A tyrosine on a strand of the bacterial protein GrdX lies at the centre of this site, offering a binder both a backbone to pair with and a ring to lean against.

The GrdX target: MDFIIITNNNKVYNFYKETNDVFYFQKKDFLDLLEIVKEEIYKGHKLLSDPIMYNLENSENPYKSIAVSKDTFIDDGVQKKLIDGVISIAKKIPNRKNFSEFSENTLEEFRFIDLNLLTDGTKSFSY

The starting nanobody: EVQLLESGGGEVQPGGSLRLSCAASGFTISSSQMSWYRQAPGKQREWVSTIIRDGRTFYAESVKGRFTISRDNAKNTLYLQMSSLRAEDTAVYYCAKFGDGRGAVIDDDDFFDYWGQGTLVTVKP

Here is the predicted structure of the unmutated complex.
């Protein structure tokens, strides 16, 4: 299955830029990325289920990567309801820490963690 | 050799419209990410708009709803249609090309491989 990656993580961009459609947004936080994903869902792309997108409780990590299908499908409303619900939940979470609240070493670890979560979560898409 | 030549700049009244052109040579415009940037006098260069290989478009918040990026693959030319122009849109506008990979760098003010000489847009106060 071919997929589109929406990310604010330059390590994800550099890892995938030769092999996958990856859209890198330097200046966007998680909620901003979810709004971009919502636009793709409303065009008919499917949110690909994985713990990276929905693991809000386990991560102070400001880097996020979200996979959506490259192909479009006739929507029965499930995907729109799903992304609207995720955004509603994300808006209710208290202010997340900014990039500036972390050392560069910590940010580098976070970039690797986000990349590893994405690569692990997307392995089943290739088969 | 990659070359980008911007044109279509000029003076316009507030609320007016202009269409900028960027003639590309040395590569096929539809095979690359193409962007518009602008730099006002004494300011840092800022990202304006991007069109990626598959035709998706992205805009800076300051220009959403007023500017439209497009391309004509037959003429190998990138366009920026600007409407509802304001004094703060006064700047030199640059066309930029990014590498030929599948990845896109959408909103980075400093990330591009090639750009042109620019075309001046002046919106009268």
């Amino acid at each position: 299955m071919d997929f589109i990656i929406i990310t604010n993580n330059n390590k994800v961009y550099n890892f995938y830029k030769e092999t996958n459609d990856v859209f890198y947004f330097q200046k966007k936080d998680f909620l901003d990325l979810l709004e971009i994903v919502k636009e793709e869902i409303y065009k008919g792309h499917k949110l690909l289920s994985d713990p990276i997108m929905y693991n809000l409780e386990n991560s102070e990590n400001p880097y996020k990567s979200i996979a959506v299908s490259k192909d479009t499908f006739i929507d029965d409303g499930v995907q729109k309801k799903l992304i609207d619900g995720v955004i509603s939940i994300a808006k209710k979470i208290p202010n997340r820490k900014n990039f500036s609240e972390f050392s560069e070493n910590t940010l580098e670890e976070f970039r690797f963690i986000d990349l590893n979560l994405l690569t692990d979560g997307t392995k089943s898409f290739s088969y | 050799e990659v070359q980008l030549l911007e044109s279509g700049g000029g003076e316009v009244q507030p609320g007016g419209s202009l269409r900028l052109s960027c003639a590309a040579s040395g590569f096929t415009i539809s095979s690359s990410q193409m962007s518009w940037y602008r730099q006002a006098p004494g300011k840092q260069r800022e990202w304006v708009s991007t069109i990626i290989r598959d035709g998706r478009t992205f805009y800076a918040e300051s220009v959403k709803g007023r500017f439209t990026i497009s391309r004509d693959n037959a003429k190998n030319t990138l366009y920026l249609q600007m409407s509802s122009l304001r004094a703060e849109d006064t700047a030199v506008y640059y066309c930029a090309k990014f590498g030929d990979g599948r990845g896109a760098v959408i909103d980075d003010d400093d990330f591009f491989d090639y750009w042109g000489q620019g075309t001046l847009v002046t919106v009268k106060p």

All structures and binding effects here are computed, not measured. Numbering is sequential along each chain and follows no antibody scheme.

That tyrosine is the target's Tyr24. The binder's CDR3 loop runs beside it, making backbone hydrogen bonds with target Lys17, Val22 and Tyr24, while CDR2 covers target Phe23 and Phe25 and reaches Glu40. Each trial is compared with the baseline, the best design so far.

## Trial 1

What happens when CDR3 receives F98Q, I106V and F111Y?

Prediction: The design ranks far higher and becomes the baseline. Binder Phe111 rests against target Tyr13, and the tyrosine replacing it also reaches Tyr24. Binder Val106 keeps isoleucine's contacts, and position 98 has no stable contact before or after. Nearby, binder Asp108 meets target Tyr24, while target Lys27 trades a salt bridge with binder Asp109 for a hydrogen bond with Asp107's backbone. Fuller coverage of Tyr24 may explain the gain, but no replacement is isolated.

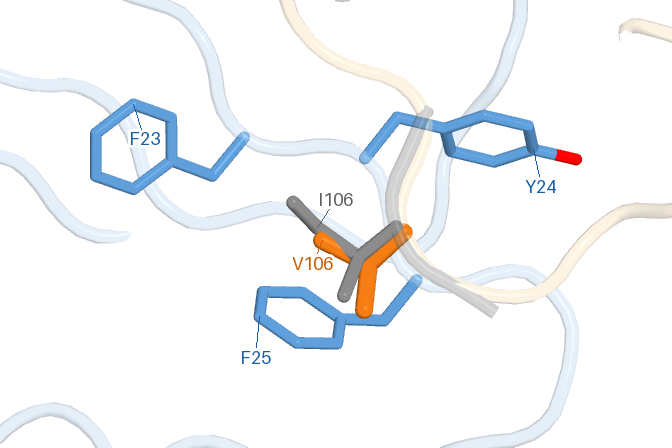
I106V, with the old side chain gray, the new one orange, and target Phe23, Tyr24 and Phe25 blue. Each close-up shows one of several predicted models, with close polar atoms joined by dashes; the text follows the consensus of the predictions, so the two can differ.

## Trial 2

How do S31T in CDR1 and D110R in CDR3 affect the design?

Prediction: Predicted binding is improved, and both are carried forward. Binder position 31 stays out of the interface, and Arg110 only grazes target Tyr24 and Gln26, where aspartate has no lasting contact. The benefit may be indirect, since binder Arg102 gains a salt bridge with target Asp2 and binder Tyr111 a hydrogen bond to target Asn10.

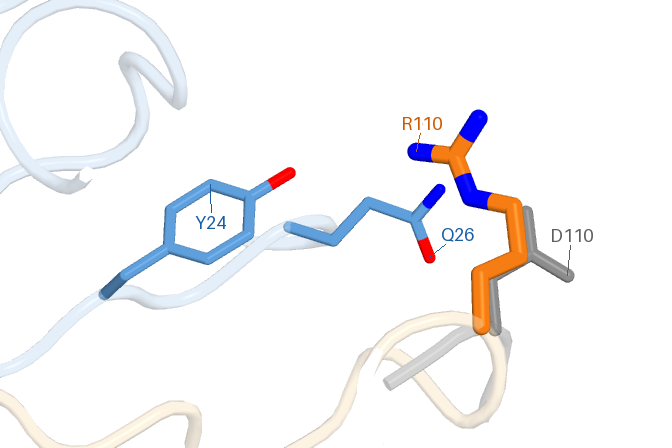
D110R beside target Tyr24 and Gln26.

## Trial 3

What follows from G103Y and V105T in CDR3?

Prediction: The pair ranks far lower and is discarded. In the baseline, binder Gly103 bonds to the backbone of target Lys17, and binder Val105 lies against target Tyr13 and Tyr24. The variant cannot be placed reliably, so its contacts are unknown. A ring may crowd the glycine's position, and threonine's hydroxyl may suit the aromatic patch poorly.

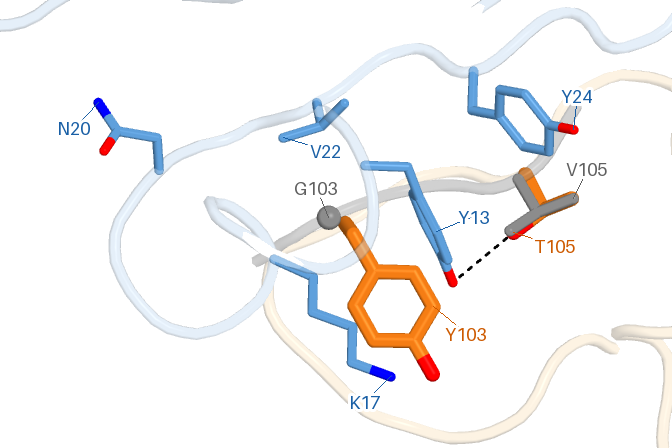
G103Y and V105T with target Tyr13, Lys17 and Tyr24.

## Trial 4

Where does the design rank with V105W and Y111L in CDR3?

Prediction: It ranks far lower, so the baseline stands. Both original residues touch target Tyr13 and Tyr24, and binder Tyr111 also bonds to target Asn10. No trustworthy model of the new complex emerges. Tryptophan may be too bulky, while leucine supplies neither a ring nor a hydroxyl.

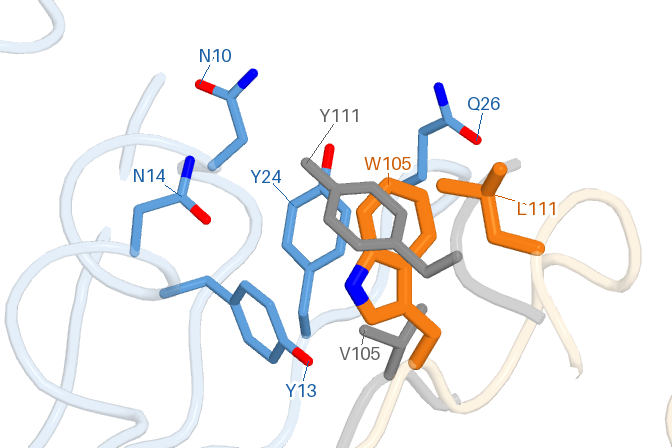
V105W and Y111L near target Asn10, Tyr13 and Tyr24.

## Trial 5

What is the combined effect of G103V, V106I and Y111G in CDR3?

Prediction: They are predicted to diminish binding greatly and are dropped. Binder Val103 loses glycine's backbone bond to target Lys17, and its neighbour Arg102 loses bonds to target Lys17 and Thr19. Binder Gly111 gives up all of tyrosine's contacts, whereas Ile106 keeps its backbone pairing. The contacts point to positions 103 and 111 without separating them.

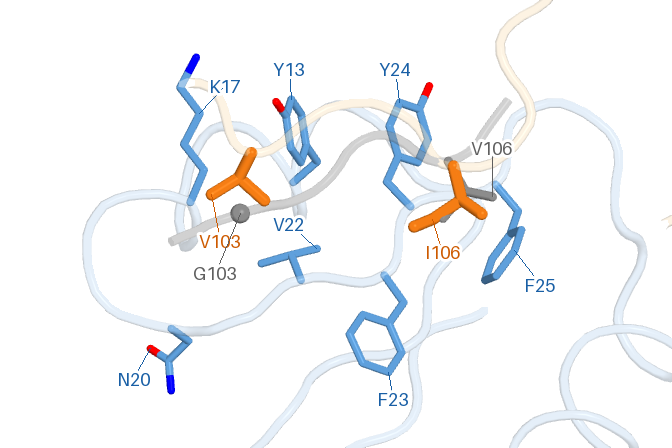
V106I and G103V with target Lys17, Phe23, Tyr24 and Phe25.

## Trial 6

What does Y111V do by itself?

Prediction: Predicted binding is sharply reduced, and tyrosine stays. Valine at this CDR3 position retains neither the hydrogen bond to target Asn10 nor the contact with Tyr13 and Tyr24. This lone replacement shows that the position matters to the prediction, probably because a short, branched side chain cannot reach the target's rings.

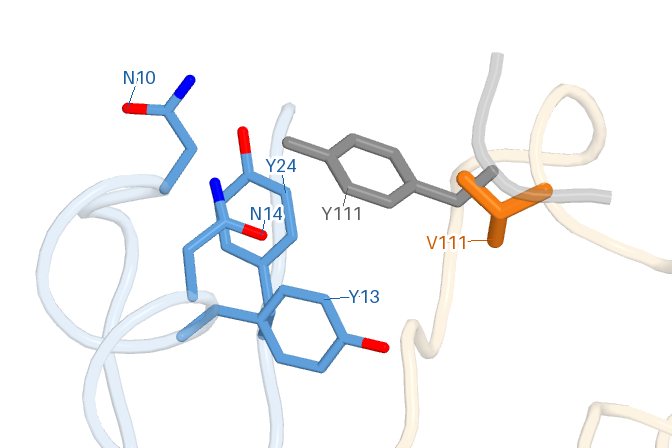
Y111V facing target Asn10, Tyr13 and Tyr24.

## Trial 7

How does the design fare when T31S, R110D and Y111F restore starting residues?

Prediction: It ranks far lower, and none is kept. Binder Ser31 and Asp110 make no stable contact, while Phe111 merely brushes target Tyr13 and loses Asn10 and Tyr24. The drop is larger than the gain from Trial 2 that it undoes, which suggests that tyrosine's hydroxyl helps seat the ring.

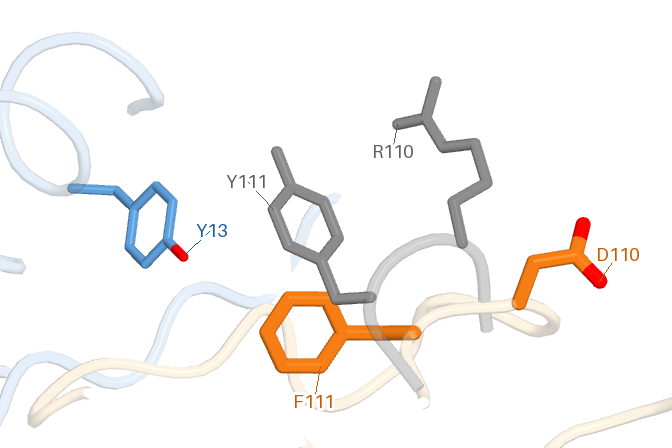
Y111F and R110D with target Tyr13, the old binder overlaid on the new pose.

## Trial 8

What comes of R56H in CDR2 together with D108H in CDR3?

Prediction: The pair is predicted to be very harmful and is set aside. Binder His56 touches target Ile4, Phe23 and His45, but makes only a hydrogen bond with Glu40, where arginine forms a salt bridge. Binder His108 stays against target Gln26 but loses aspartate's hydrogen bond to Tyr24. Histidine, being mostly neutral, may substitute poorly for either charged residue.

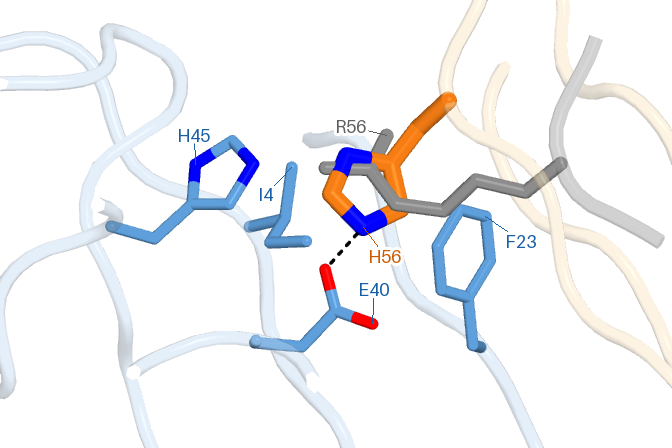
R56H among target Ile4, Phe23, Glu40 and His45.

## Trial 9

How do V106F and Y111G in CDR3 compare with the baseline?

Prediction: The variant ranks far lower and is not adopted. Binder Phe106 keeps the backbone bond to target Tyr24, while its side chain meets Phe23 and Phe25 instead of Tyr24 and Phe25. Binder Gly111 has no lasting contact. Given Trial 6, removing the tyrosine could account for the drop, leaving phenylalanine's own effect unresolved.

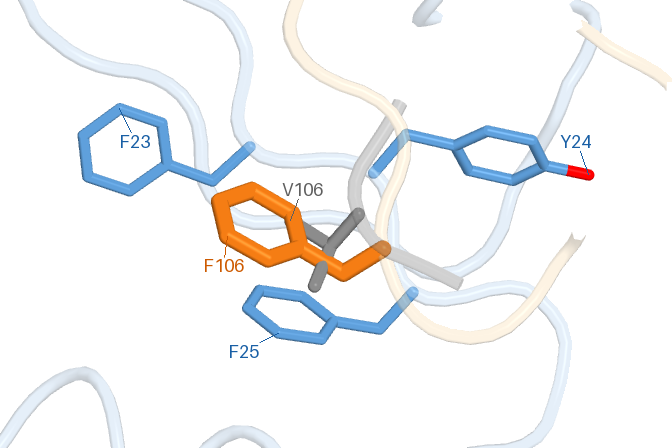
V106F alongside target Phe23, Tyr24 and Phe25.

## Trial 10

What results from D54V in CDR2 and G103T in CDR3?

Prediction: Predicted binding is greatly reduced, so both are rejected. In the baseline, binder Asp54 only skims target Phe23, whereas binder Gly103 pairs with target Lys17. The variant's placement is too uncertain to read. Glycine allows backbone shapes that branched threonine resists, a plausible cause, although D54V may contribute.

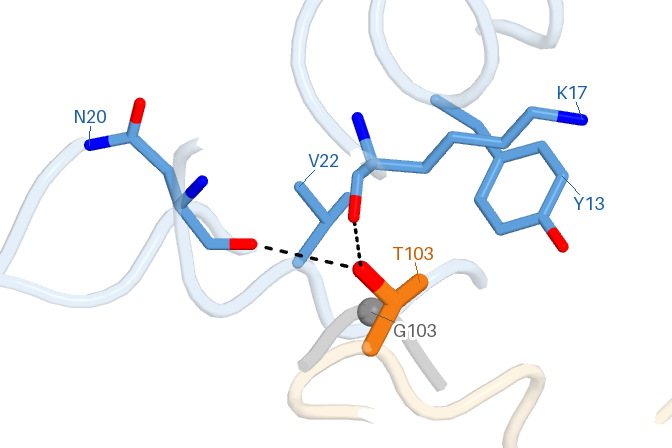
G103T near target Tyr13, Lys17, Asn20 and Val22.

## Trial 11

What does V106I in CDR3 do alone?

Prediction: It is predicted to boost binding and joins the baseline. Like valine, isoleucine pairs with the backbone of target Tyr24 and rests against Tyr24 and Phe25. Its extra carbon may fill this hydrophobic space better, and binder Phe58 now reaches target Ile36. In hindsight, position 106 probably explains neither the gain in Trial 1 nor the loss in Trial 5.

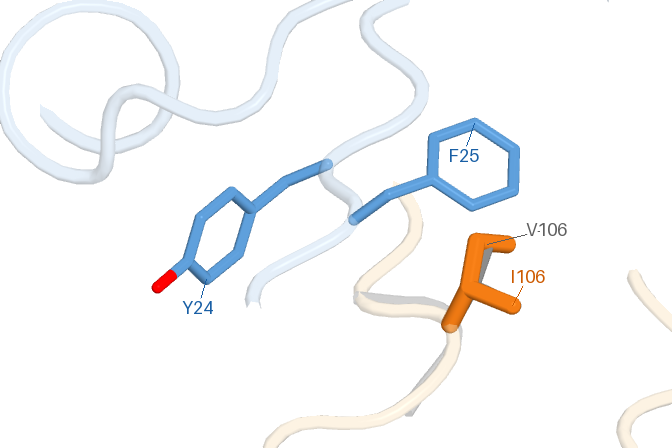
V106I against target Tyr24 and Phe25.

## Trial 12

What if F58M in CDR2 accompanies V105H and D107M in CDR3?

Prediction: The design ranks far lower and is discarded. Baseline binder residues Phe58 and Val105 cover hydrophobic patches, and Asp107 hydrogen-bonds to the backbone of target Gln26 and Lys27. Methionine cannot match a carboxylate in that role, but without a dependable model of the variant, the cause stays open.

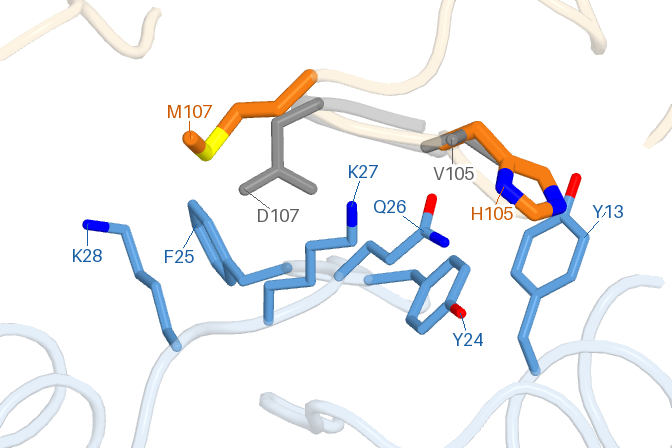
D107M and V105H with target Tyr13, Tyr24, Gln26 and Lys27.

## Trial 13

How does R56W in CDR2 fare on its own?

Prediction: It ranks lower, and arginine is retained. Tryptophan lies against target Ile4, Phe23, Glu40 and His45 but forfeits arginine's salt bridge to Glu40 and hydrogen bond to His45. It also removes a positive charge near target Lys43. Apparently that relief and the broader contact do not repay the lost polar bonds.

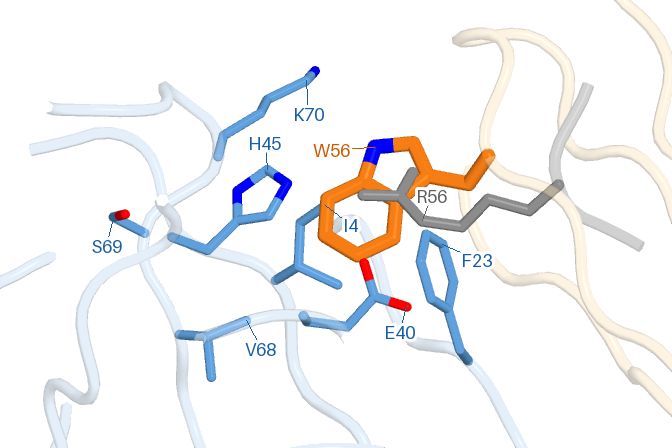
R56W surrounded by target Ile4, Phe23, Glu40 and His45.

## Trial 14

What happens with R56Y in CDR2 plus R102N and R110S in CDR3?

Prediction: Together they are predicted to diminish binding greatly, and the baseline holds. Binder Tyr56 bonds to target His45 and Lys70 but cannot form a salt bridge with Glu40. Binder Asn102 keeps the backbone bond to target Lys17, yet loses the salt bridge with Asp21 and the bond to Thr19. Binder Ser110 loses only glancing contacts. Leaving the target's acidic residues without their partners is a likely cost, though each replacement's share is unknown.

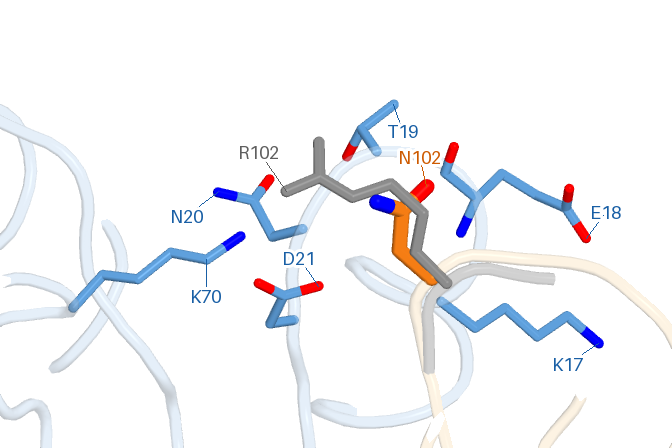
R102N beside target Lys17, Thr19, Asn20 and Asp21.

## Trial 15

What is the effect of G103R and D107K in CDR3?

Prediction: The pair is predicted to be very harmful and is dropped. The binder adopts a different pose, in which Arg103 forms a salt bridge with target Asp21 in place of glycine's backbone bond to Lys17. Binder Lys107 loses aspartate's hold on target Phe25, Gln26 and Lys27, perhaps partly through repulsion by Lys27. The new salt bridge seems poor compensation for the original arrangement.

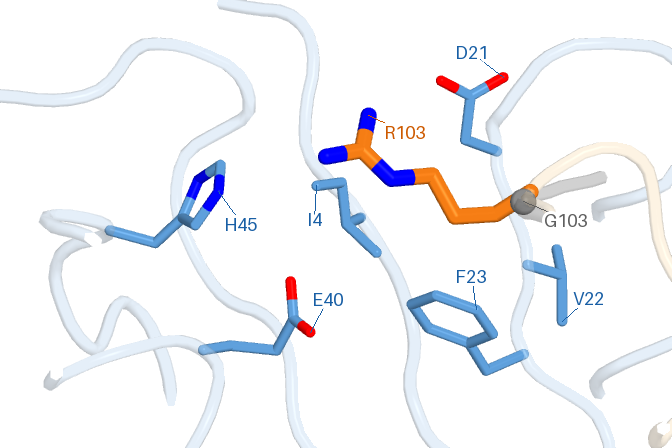
G103R with target Ile4, Asp21 and Phe23, the old binder overlaid on the new pose.

## Trial 16

Where do Q33N in CDR1 and V105A and R110E in CDR3 leave the design?

Prediction: Predicted binding is essentially unchanged, and the baseline is kept. Binder position 33 has no stable contact either way. Binder Ala105 still touches target Tyr13 but not Tyr24, and binder Glu110 loses arginine's faint contacts. Binder Tyr111 loses its bond to target Asn10, while binder Asp108 gains one to target Gln26. Unless these effects cancel, a small residue at 105 is tolerated, and neither a positive charge at 110 nor the Asn10 bond is essential.

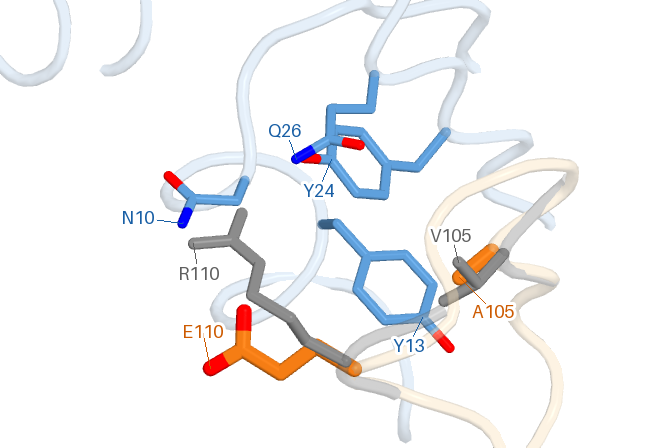
V105A and R110E with target Asn10, Tyr13, Tyr24 and Gln26.

## The resulting design

The best design comes from Trial 11 and ranks far higher than the start, with a confidently modelled interface. It carries S31T, F98Q, D110R and F111Y, and position 106 is isoleucine again.

Its sequence: EVQLLESGGGEVQPGGSLRLSCAASGFTISTSQMSWYRQAPGKQREWVSTIIRDGRTFYAESVKGRFTISRDNAKNTLYLQMSSLRAEDTAVYYCAKQGDGRGAVIDDDRYFDYWGQGTLVTVKP

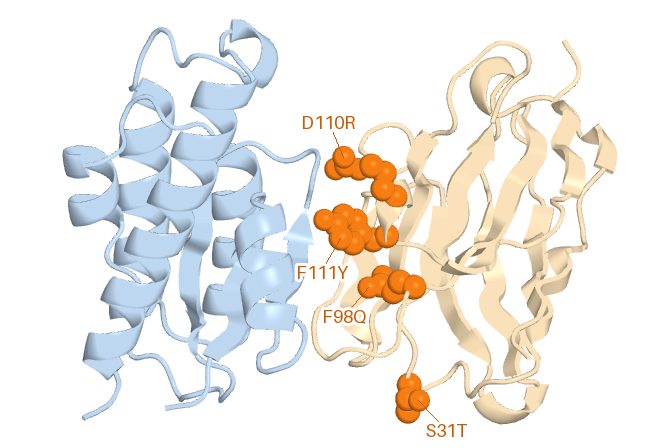
The final complex, with the target pale blue, the binder pale orange, and side chains that differ from the start as orange spheres.

## What GrdX wants from a binder

The predictions favor a CDR3 whose backbone pairs with the target, through binder Arg102 and Gly103 at target Lys17, and binder Ala104 and Ile106 along the strand bearing target Val22 and Tyr24.

Single replacements give the clearest side-chain preferences. Binder position 111 favors tyrosine, which spans target Tyr13 and Tyr24. Position 106 favors isoleucine over valine against target Tyr24 and Phe25, and position 56 favors arginine over tryptophan beside target Glu40 and His45.

Combined replacements suggest, less firmly, keeping binder Arg102 for target Asp21, binder Asp107 and Asp108 for hydrogen bonds around target Tyr24 to Lys27, and binder Phe58 over target Phe25 and Ile36. Binder position 105 appears to suit a small nonpolar residue, while 33 and 110 look more permissive.

The predictions argue against removing the ring at binder position 111 or trading its arginines' salt bridges for bulk. Every variant that gives position 103 a side chain, or makes 105 larger or more polar, also ranks far lower, though always alongside other replacements.